# Recognition of an insect CHORD domain by a nanobody

A phenylalanine projected from a helix of the target, a CHORD domain-containing protein from Hexapoda, into a cradle formed by the nanobody's framework and binding loops.

Target sequence: MPTMVVCYNRGCGQSFDPQNNNEDCVHHPGVPFFHDAYKGWSCCNKKSVDFTEFLNIKGCTRGLHSNEKPPEPEKRKEDSSLTEDARLRQR

Starting nanobody: QVQLVESGGGLVQPGGSLRLSCAASGFTISNANLAWFRQAPGKEREGVSWLLPLIGLITYVDSVKDRFTISRHNANNTVYLQMNMLKPEDTAIYYCAAGIYHYSGGNRDAILYWGQGTQVTVSS

Modelled complex:
């Protein structure tokens, strides 16, 4: 009866047993960006113009799962350069 | 059985406001990848706003920045798009979308689910 918790590493999201953690977490340690119609990750610069493809970008780092939520970046980046010139024309 | 149902569209004069609602069922929106898209006549569907709580991002396409606000009410499992200072070029069918992760055999795939759309028309 393992107690399963959610992995909060960005790009993982698997359930894992904290008593039997292993290095099968594939995730992004960086921050997301939406810029110039691209959606991507700062840690590996993998990106896509398609939102679904962005959600499916595989993590660039392998390590242990974590149930600790990452620090939340600014919720609304009204004047952030990451979001200012994003022109999204695809699905 | 994931379902998204938009409402709140309609006809409004330039400068007016509308609030779109998207009622979700079959999943919990609190950690879901949420978005609004729109499709104007004769144009491709385009992203408008994104709310990605586990990724830590809320953002907008430049053309609606400072006029539109995406929000949600987790207890009601509902996503909103507040649209202010509406312009004729905002005329489109607006779609709510949710990216839901499905896990199988150590693999994860995001599948994007769509609502039926709600028409917004900005005209004198």
């Amino acid at each position: 009866m393992p107690t399963m918790v959610v992995c909060y590493n960005r790009g993982c999201g698997q359930s894992f047993d904290p008593q039997n953690n292993n290095e099968d977490c594939v995730h992004h340690p960086g921050v997301p960006f939406f810029h110039d119609a691209y959606k991507g990750w700062s840690c590996c610069n993998k990106k896509s113009v398609d939102f679904t493809e962005f959600l499916n970008i595989k993590g660039c780092t392998r390590g242990l799962h974590s149930n600790e939520k990452p620090p939340e970046p600014e919720k609304r980046k009204e004047d952030s350069s990451l979001t200012e010139d994003a022109r999204l024309r695809q699905r | 059985q994931v379902q998204l149902v938009e409402s709140g569209g309609g006809l409004v004069q330039p400068g007016g406001s509308l609030r779109l609602s998207c009622a979700a069922s079959g999943f919990t929106i609190s950690n879901a990848n949420l978005a609004w898209f729109r499709q104007a006549p004769g144009k491709e569907r385009e992203g408008v706003s994104w709310l990605l709580p586990l990724i830590g991002l809320i953002t907008y396409v430049d053309s609606v920045k400072d006029r539109f606000t995406i929000s949600r009410h987790n207890a009601n499992n509902t996503v909103y798009l507040q649209m202010n200072m509406l312009k004729p070029e905002d005329t489109a069918i607006y779609y709510c979308a949710a990216g839901i992760y499905h896990y199988s055999g150590g693999n994860r795939d995001a599948i994007l689910y769509w609502g039926q759309g709600t028409q917004v028309t900005v005209s004198s």

This was target Phe51. Nearby, the binder's CDR2 loop covered target Pro32, Phe34, Trp41 and Phe54, while CDR3 followed target Gly11 to Gln14. Numbering is sequential along each chain and follows no antibody scheme.

All structures and binding effects came from computation rather than experiment. Each variant was made from, and compared with, the incumbent, the best binder so far. Replaced residues always belong to the binder, and their contact partners to the target.

## Variant 1

The first replacements were p.Leu54Asn, p.Leu57Phe, p.Arg108Ser and p.Asp109Arg. Leu54 had touched target Tyr8, and Arg108 had hydrogen-bonded to the target backbone at Gly11, Cys12 and Leu55. In this variant, predicted recognition roughly equalled that of the incumbent, which stayed. Ser108 kept only the Cys12 bond, but a new salt bridge from binder Arg72 to target Glu72 may have compensated.

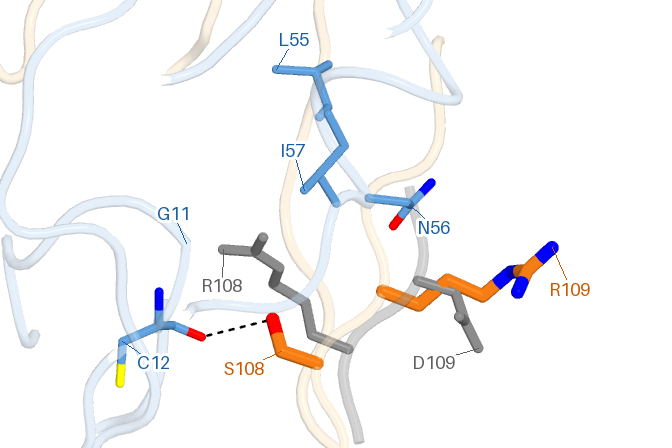
Replacements p.Arg108Ser and p.Asp109Arg (old side chains gray, new orange) beside target Gly11, Cys12 and Asn56 (blue). Each close-up shows one of several predicted models, with close polar atoms joined by dashes; the discussion ignores those that don't recur across predictions.

## Variant 2

This variant combined p.Ile55Leu, p.Gly56Trp, p.Leu57Phe and p.Gly106Arg. Ile55 had rested on target Pro32, Trp41 and Phe54, while Gly56 only grazed Pro73 and Glu74. When these were introduced, predicted binding improved, giving a new incumbent. Leu55 added packing against target Arg10, and Trp56 spread across Tyr8, Arg10, Lys69, Pro70 and Pro73. The surface buried by its broad ring plausibly helped, although no replacement was tested alone.

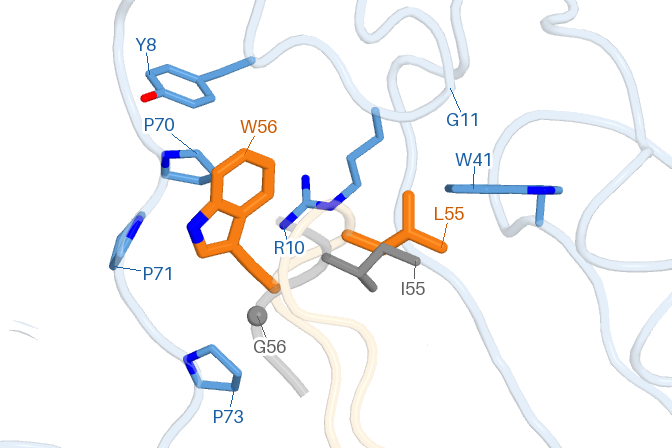
Replacements p.Ile55Leu and p.Gly56Trp with target Tyr8, Arg10, Trp41 and Pro70.

## Variant 3

Asn33 had lain against target Leu55, and Asn107 had brushed Lys58. With p.Asn33Glu and p.Asn107Thr, modelled binding improved, and both were carried forward. Glu33 still met target Leu55, Thr107 skimmed Gln14, and binder Tyr101 lost its hold on target Leu55. These contacts did not explain the gain.

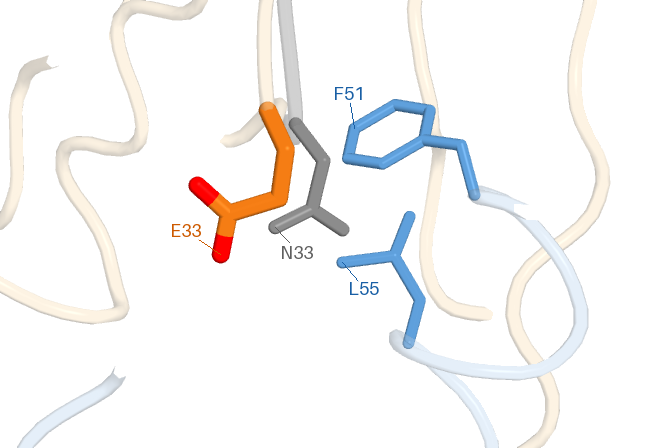
Replacement p.Asn33Glu with target Phe51 and Leu55.

## Variant 4

Binder Leu55 had touched target Arg10, Trp41 and Phe54, and Trp56 had covered Tyr8, Arg10, Lys69 and Pro70. Following p.Leu55Ala and p.Trp56Gly, the nanobody was predicted to bind far more weakly. Ala55 kept the backbone hydrogen bond to target Arg10 but packed only against Pro32, and Gly56 scarcely made contact. Lost nonpolar burial was the likely cost.

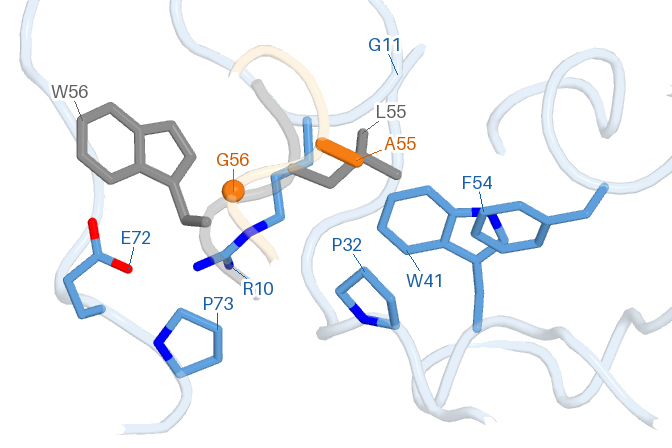
Replacements p.Leu55Ala and p.Trp56Gly with target Arg10, Pro32 and Trp41.

## Variant 5

Here p.Leu55Tyr altered the leucine facing target Trp41 and Phe54, and p.Tyr103Val removed a ring lying on Gly13. Once both were made, the computed interaction was severely undermined. Tyr55 reached target Gly11 but left Phe54, and Val103 had no lasting contact. The tyrosine was perhaps too bulky, and the valine too short.

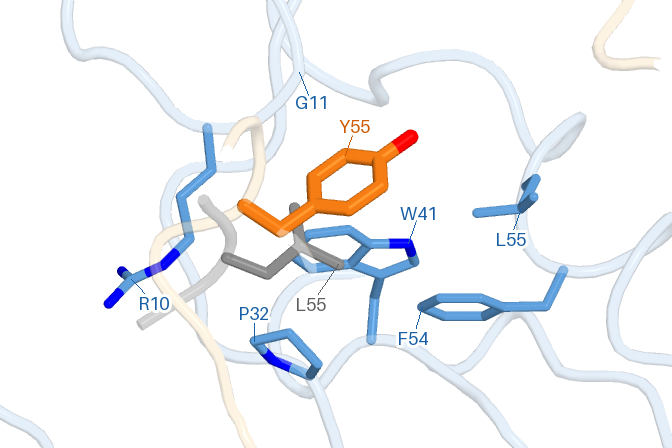
Replacement p.Leu55Tyr with target Gly11, Trp41 and Phe54.

## Variant 6

The replacements were p.Leu51Ile, p.Leu55His, p.Gly105Ser and p.Asp109Ser. Of the old residues, only Leu55 had been firmly engaged, with target Arg10, Trp41 and Phe54. Upon these changes, the complex was predicted to form far less readily. No reliable arrangement emerged; polar histidine may have suited the aromatic patch poorly.

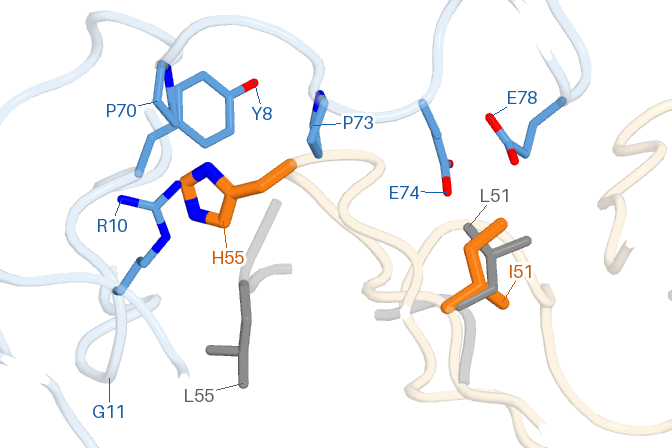
Replacements p.Leu55His and p.Leu51Ile, overlaid on the incumbent's pose, with target Tyr8, Arg10 and Pro73.

## Variant 7

Thr107 had brushed target Gln14, and Arg108 had hydrogen-bonded to the Gly11 backbone. In the variant with p.Thr107Asn and p.Arg108Glu, predicted recognition was poorer. Asn107 had no steady partner, and Glu108 merely grazed target Asn56. Glutamate cannot donate a hydrogen bond to a backbone carbonyl, which may have contributed.

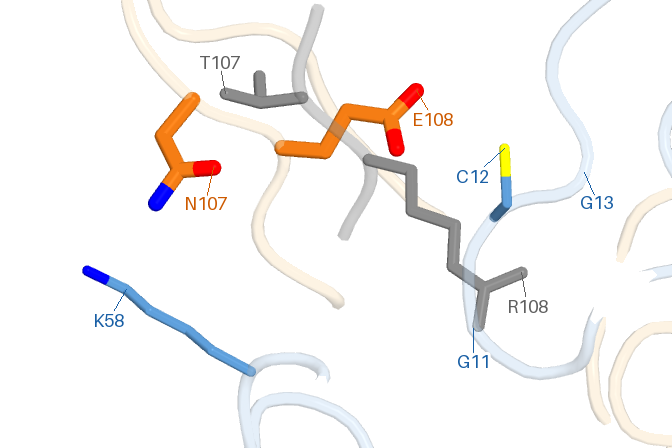
Replacements p.Arg108Glu and p.Thr107Asn with target Gly11, Cys12 and Gly13.

## Variant 8

Binder Leu51 had lacked a steady partner, while Gly105 and Thr107 had skimmed target Gln14. When p.Leu51Arg, p.Gly105Gln and p.Thr107Ser were introduced, predicted binding improved, and this became the incumbent. The Ser107 backbone hydrogen-bonded to target Gln14, whereas Arg51 and Gln105 made no lasting contact. A better-seated CDR3, or long-range attraction between Arg51 and the target's acidic residues, might have been responsible.

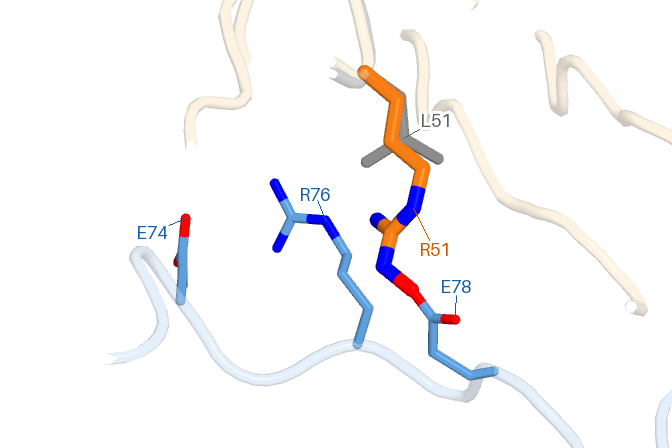
Replacement p.Leu51Arg with target Glu74, Arg76 and Glu78.

## Variant 9

Next came p.Leu55Ala, p.Tyr101Arg, p.Ser107Thr and p.Asp109Arg. Binder Leu55 had nestled among target Arg10, Pro32, Trp41 and Phe54, and Ser107 had bonded to Gln14. Following these replacements, expected binding was far weaker. The binder could not be placed with confidence, but alanine probably underfilled that pocket, as in variant 4.

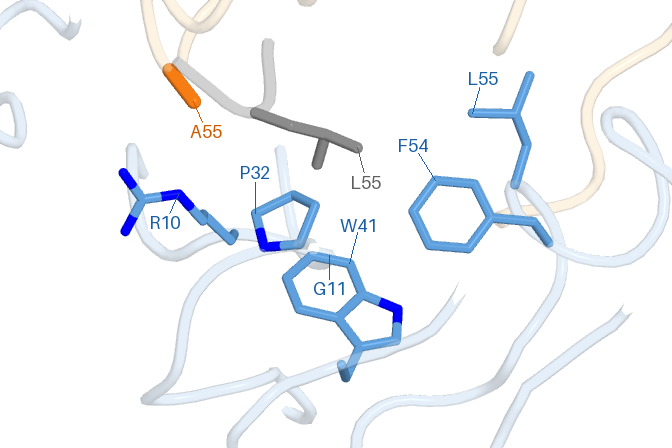
Replacement p.Leu55Ala, overlaid on the incumbent's pose, with target Pro32, Trp41 and Phe54.

## Variant 10

The pocket leucine underwent p.Leu55Ser, while p.Arg106Lys changed an arginine that by now formed a salt bridge with target Asp24. Once both were made, the modelled interaction was greatly undermined. Ser55 retained the backbone bond to target Arg10 but packed only against Pro32, and Lys106 lost Asp24. Keeping that bond and a positive charge was apparently insufficient.

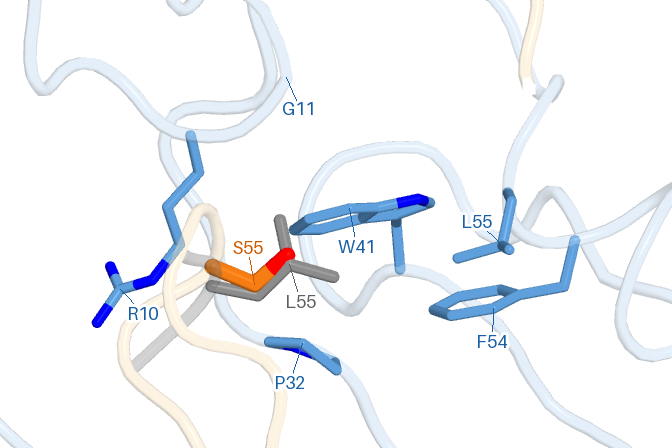
Replacement p.Leu55Ser with target Arg10, Pro32 and Trp41.

## Variant 11

Binder Arg51 had made no steady contact, and Tyr103 had covered target Gly13. With p.Arg51Tyr and p.Tyr103Leu, predicted binding deteriorated. Neither new residue engaged the target, and binder Ser107 lost its bond to Gln14. A flat ring over glycine may have steadied CDR3, though the lost charge could also have mattered.

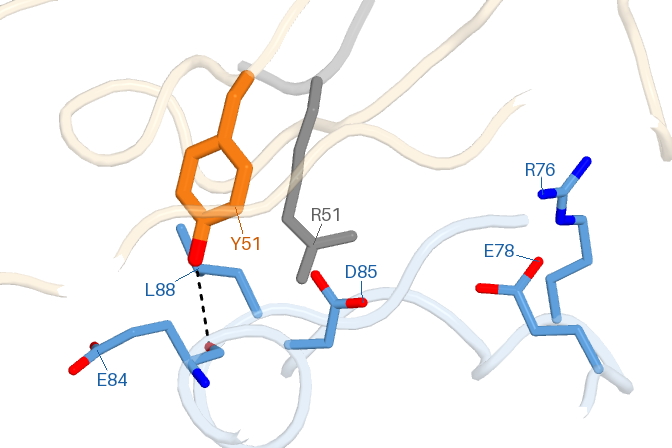
Replacement p.Arg51Tyr with target Arg76, Glu78 and Glu84.

## Variant 12

This variant carried p.Tyr101Met, p.Arg106Lys and p.Leu112Ser. Arg106 had paired with target Asp24, and Leu112 had flanked Phe51. Upon these replacements, the modelled complex formed far less readily. Ser112 still touched Phe51 and hydrogen-bonded to target Thr52, but the salt bridge and some CDR2 packing disappeared. The new polar bond seemingly could not repay those losses.

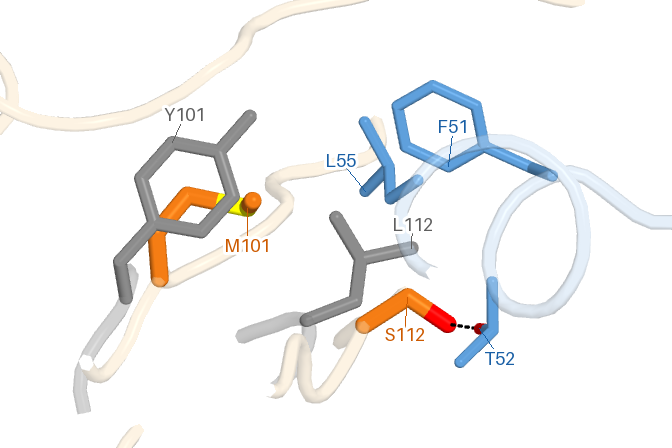
Replacements p.Leu112Ser and p.Tyr101Met with target Phe51, Thr52 and Leu55.

## Variant 13

Binder Leu55 had filled its pocket, and Arg108 had bonded to the target backbone at Gly11 and Cys12. In the variant with p.Arg51His, p.Leu55Val and p.Arg108Val, predicted recognition was far poorer. There was no dependable structure to inspect, but valine, lacking leucine's reach and arginine's hydrogen-bond donors, may have weakened both sites.

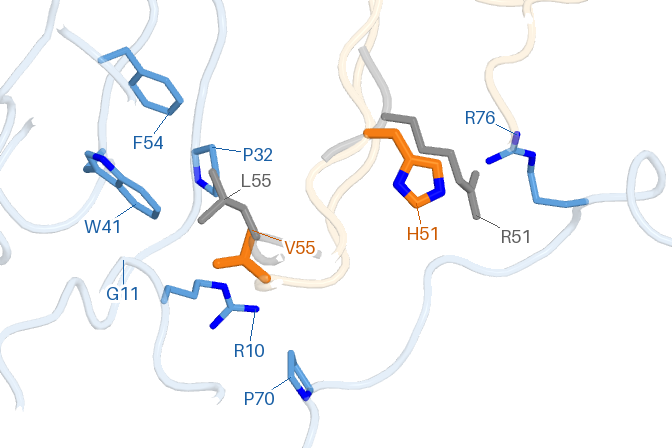
Replacements p.Leu55Val and p.Arg51His with target Trp41, Phe54 and Arg76.

## Variant 14

The replacements p.Leu55Val, p.Ile58Asn, p.Arg106Ser and p.Ala110Pro changed partners of target Trp41, Pro73, Asp24 and Asn56, respectively. When they were introduced, computed binding was greatly weakened, and the binder's placement was uncertain. Besides the likely losses in packing and charge pairing, proline, which has no amide hydrogen, could have disrupted the backbone bond to Asn56.

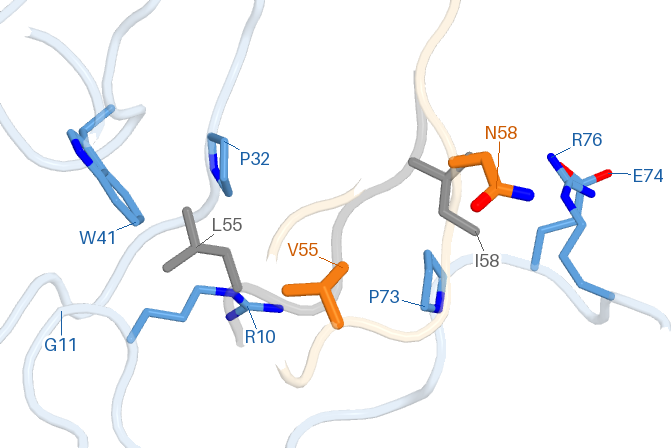
Replacements p.Leu55Val and p.Ile58Asn, overlaid on the incumbent's pose, with target Trp41 and Pro73.

## Variant 15

Binder Tyr103, Arg106 and Leu112 had met target Gly13, Asp24 and Phe51, respectively. With p.Tyr103Arg, p.Arg106Gly and p.Leu112Lys, predicted binding deteriorated sharply. New contacts could not be assigned, but removing a salt bridge while placing a charge beside Phe51 was probably costly.

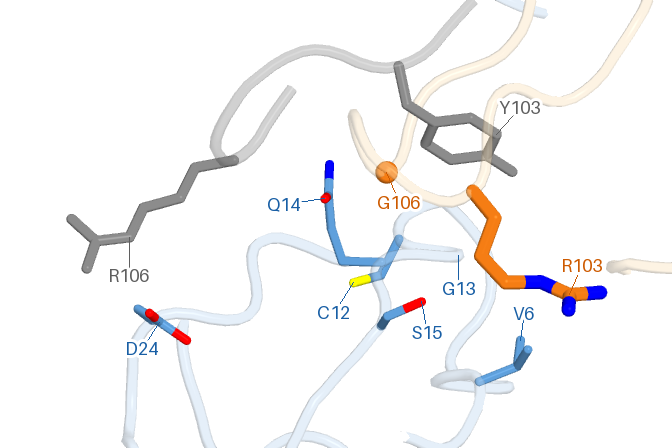
Replacements p.Arg106Gly and p.Tyr103Arg, overlaid on the incumbent's pose, with target Gly13 and Asp24.

## Variant 16

Binder Ala35 had adjoined target Phe51, and Ile58 had leaned on Pro73. Following p.Ala35Val, p.Ile58Asp, p.Gly99His and p.Tyr101Trp, the nanobody was expected to bind far more weakly. With no trustworthy geometry, the cause remained open: larger residues may have crowded the target helix, or aspartate may have been repelled by target Glu74.

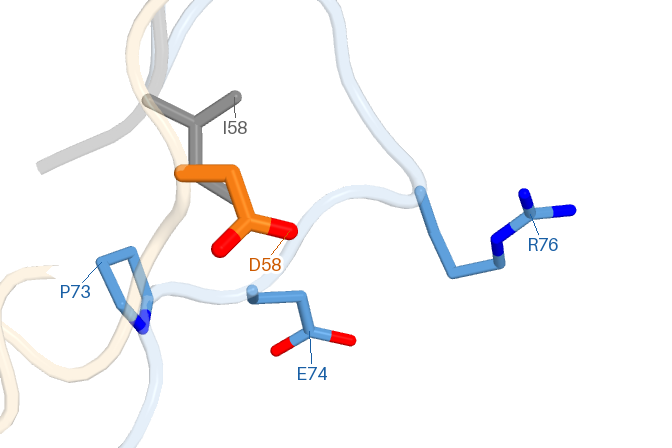
Replacement p.Ile58Asp with target Pro73, Glu74 and Arg76.

## Variant 17

Binder Ala35 had touched target Phe51, Leu55 had occupied the pocket, and the Ser104 backbone had bonded to target Gln14. Once p.Ala35Val, p.Leu55Ala and p.Ser104Ala were made, the predicted interaction was severely undermined. No convincing placement was found. An underfilled pocket was again plausible, as was crowding at Phe51.

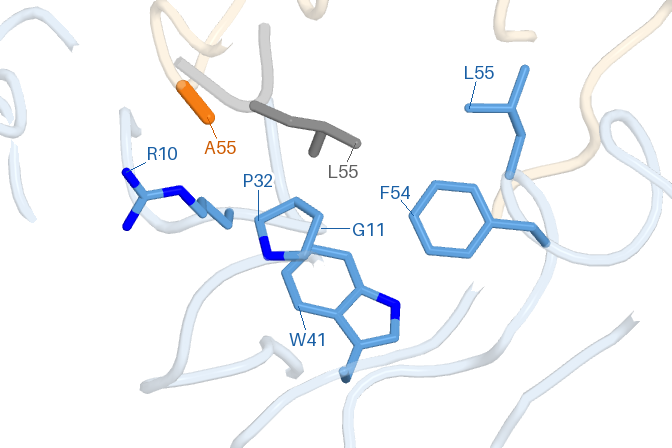
Replacement p.Leu55Ala, overlaid on the incumbent's pose, with target Arg10, Trp41 and Phe54.

## Variant 18

Binder Leu52, Leu55 and Ile58 had rested on target Phe51, Trp41 and Pro73, respectively. Upon p.Arg51Ile, p.Leu52Pro, p.Leu55Val and p.Ile58Met, the complex was predicted to form far less readily. Its geometry was unresolved; proline may have distorted CDR2 while valine fitted the pocket poorly.

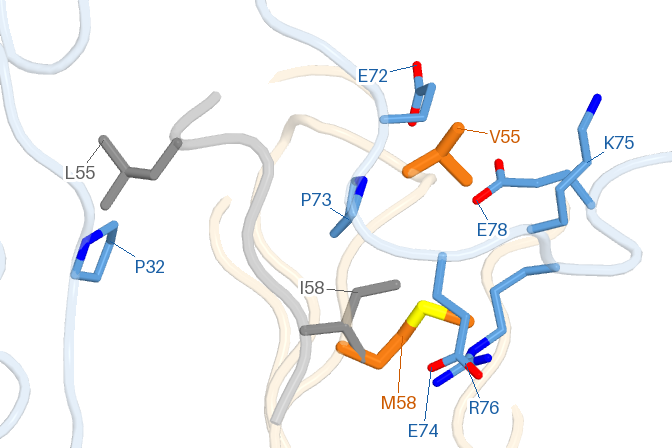
Replacements p.Leu55Val and p.Ile58Met, overlaid on the incumbent's pose, with target Pro32 and Pro73.

## What the predictions favored

Variant 8 was best overall, with far better predicted binding than the start. It accumulated p.Asn33Glu, p.Leu51Arg, p.Ile55Leu, p.Gly56Trp, p.Leu57Phe, p.Gly105Gln, p.Gly106Arg and p.Asn107Ser.

Final nanobody: QVQLVESGGGLVQPGGSLRLSCAASGFTISNAELAWFRQAPGKEREGVSWRLPLLWFITYVDSVKDRFTISRHNANNTVYLQMNMLKPEDTAIYYCAAGIYHYSQRSRDAILYWGQGTQVTVSS

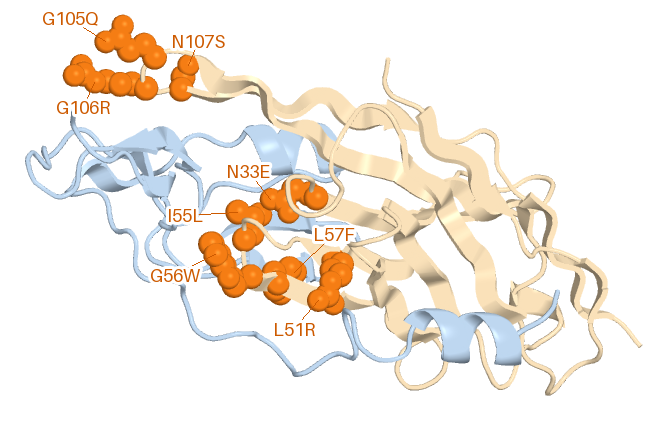
The final complex, with the target pale blue, the binder pale orange and side chains differing from the start as orange spheres.

The predictions favored a nonpolar CDR2: leucine at binder position 55 against target Arg10, Pro32, Trp41 and Phe54, a broad aromatic ring at 56 over Tyr8 and Pro70, and hydrophobic residues at 57 and 58 against Phe34 and Pro73. Every variant with a smaller, more polar or aromatic residue at 55 fared far worse, although each carried other replacements too.

Around target Phe51, they favored a snug, uncharged lining of binder Ala35, Phe37, Trp50, Leu52 and Leu112. In CDR3, they favored tyrosine at 103 over target Gly13, arginine at 106 for Asp24, backbone bonds from 104 and 107 to Gln14, and a hydrogen-bond donor at 108 for the Gly11–Cys12 backbone. More tentatively, they argued against polarity or extra bulk beside target Phe51, acidic residues at binder positions 58 and 108, and new prolines in the contacting loops.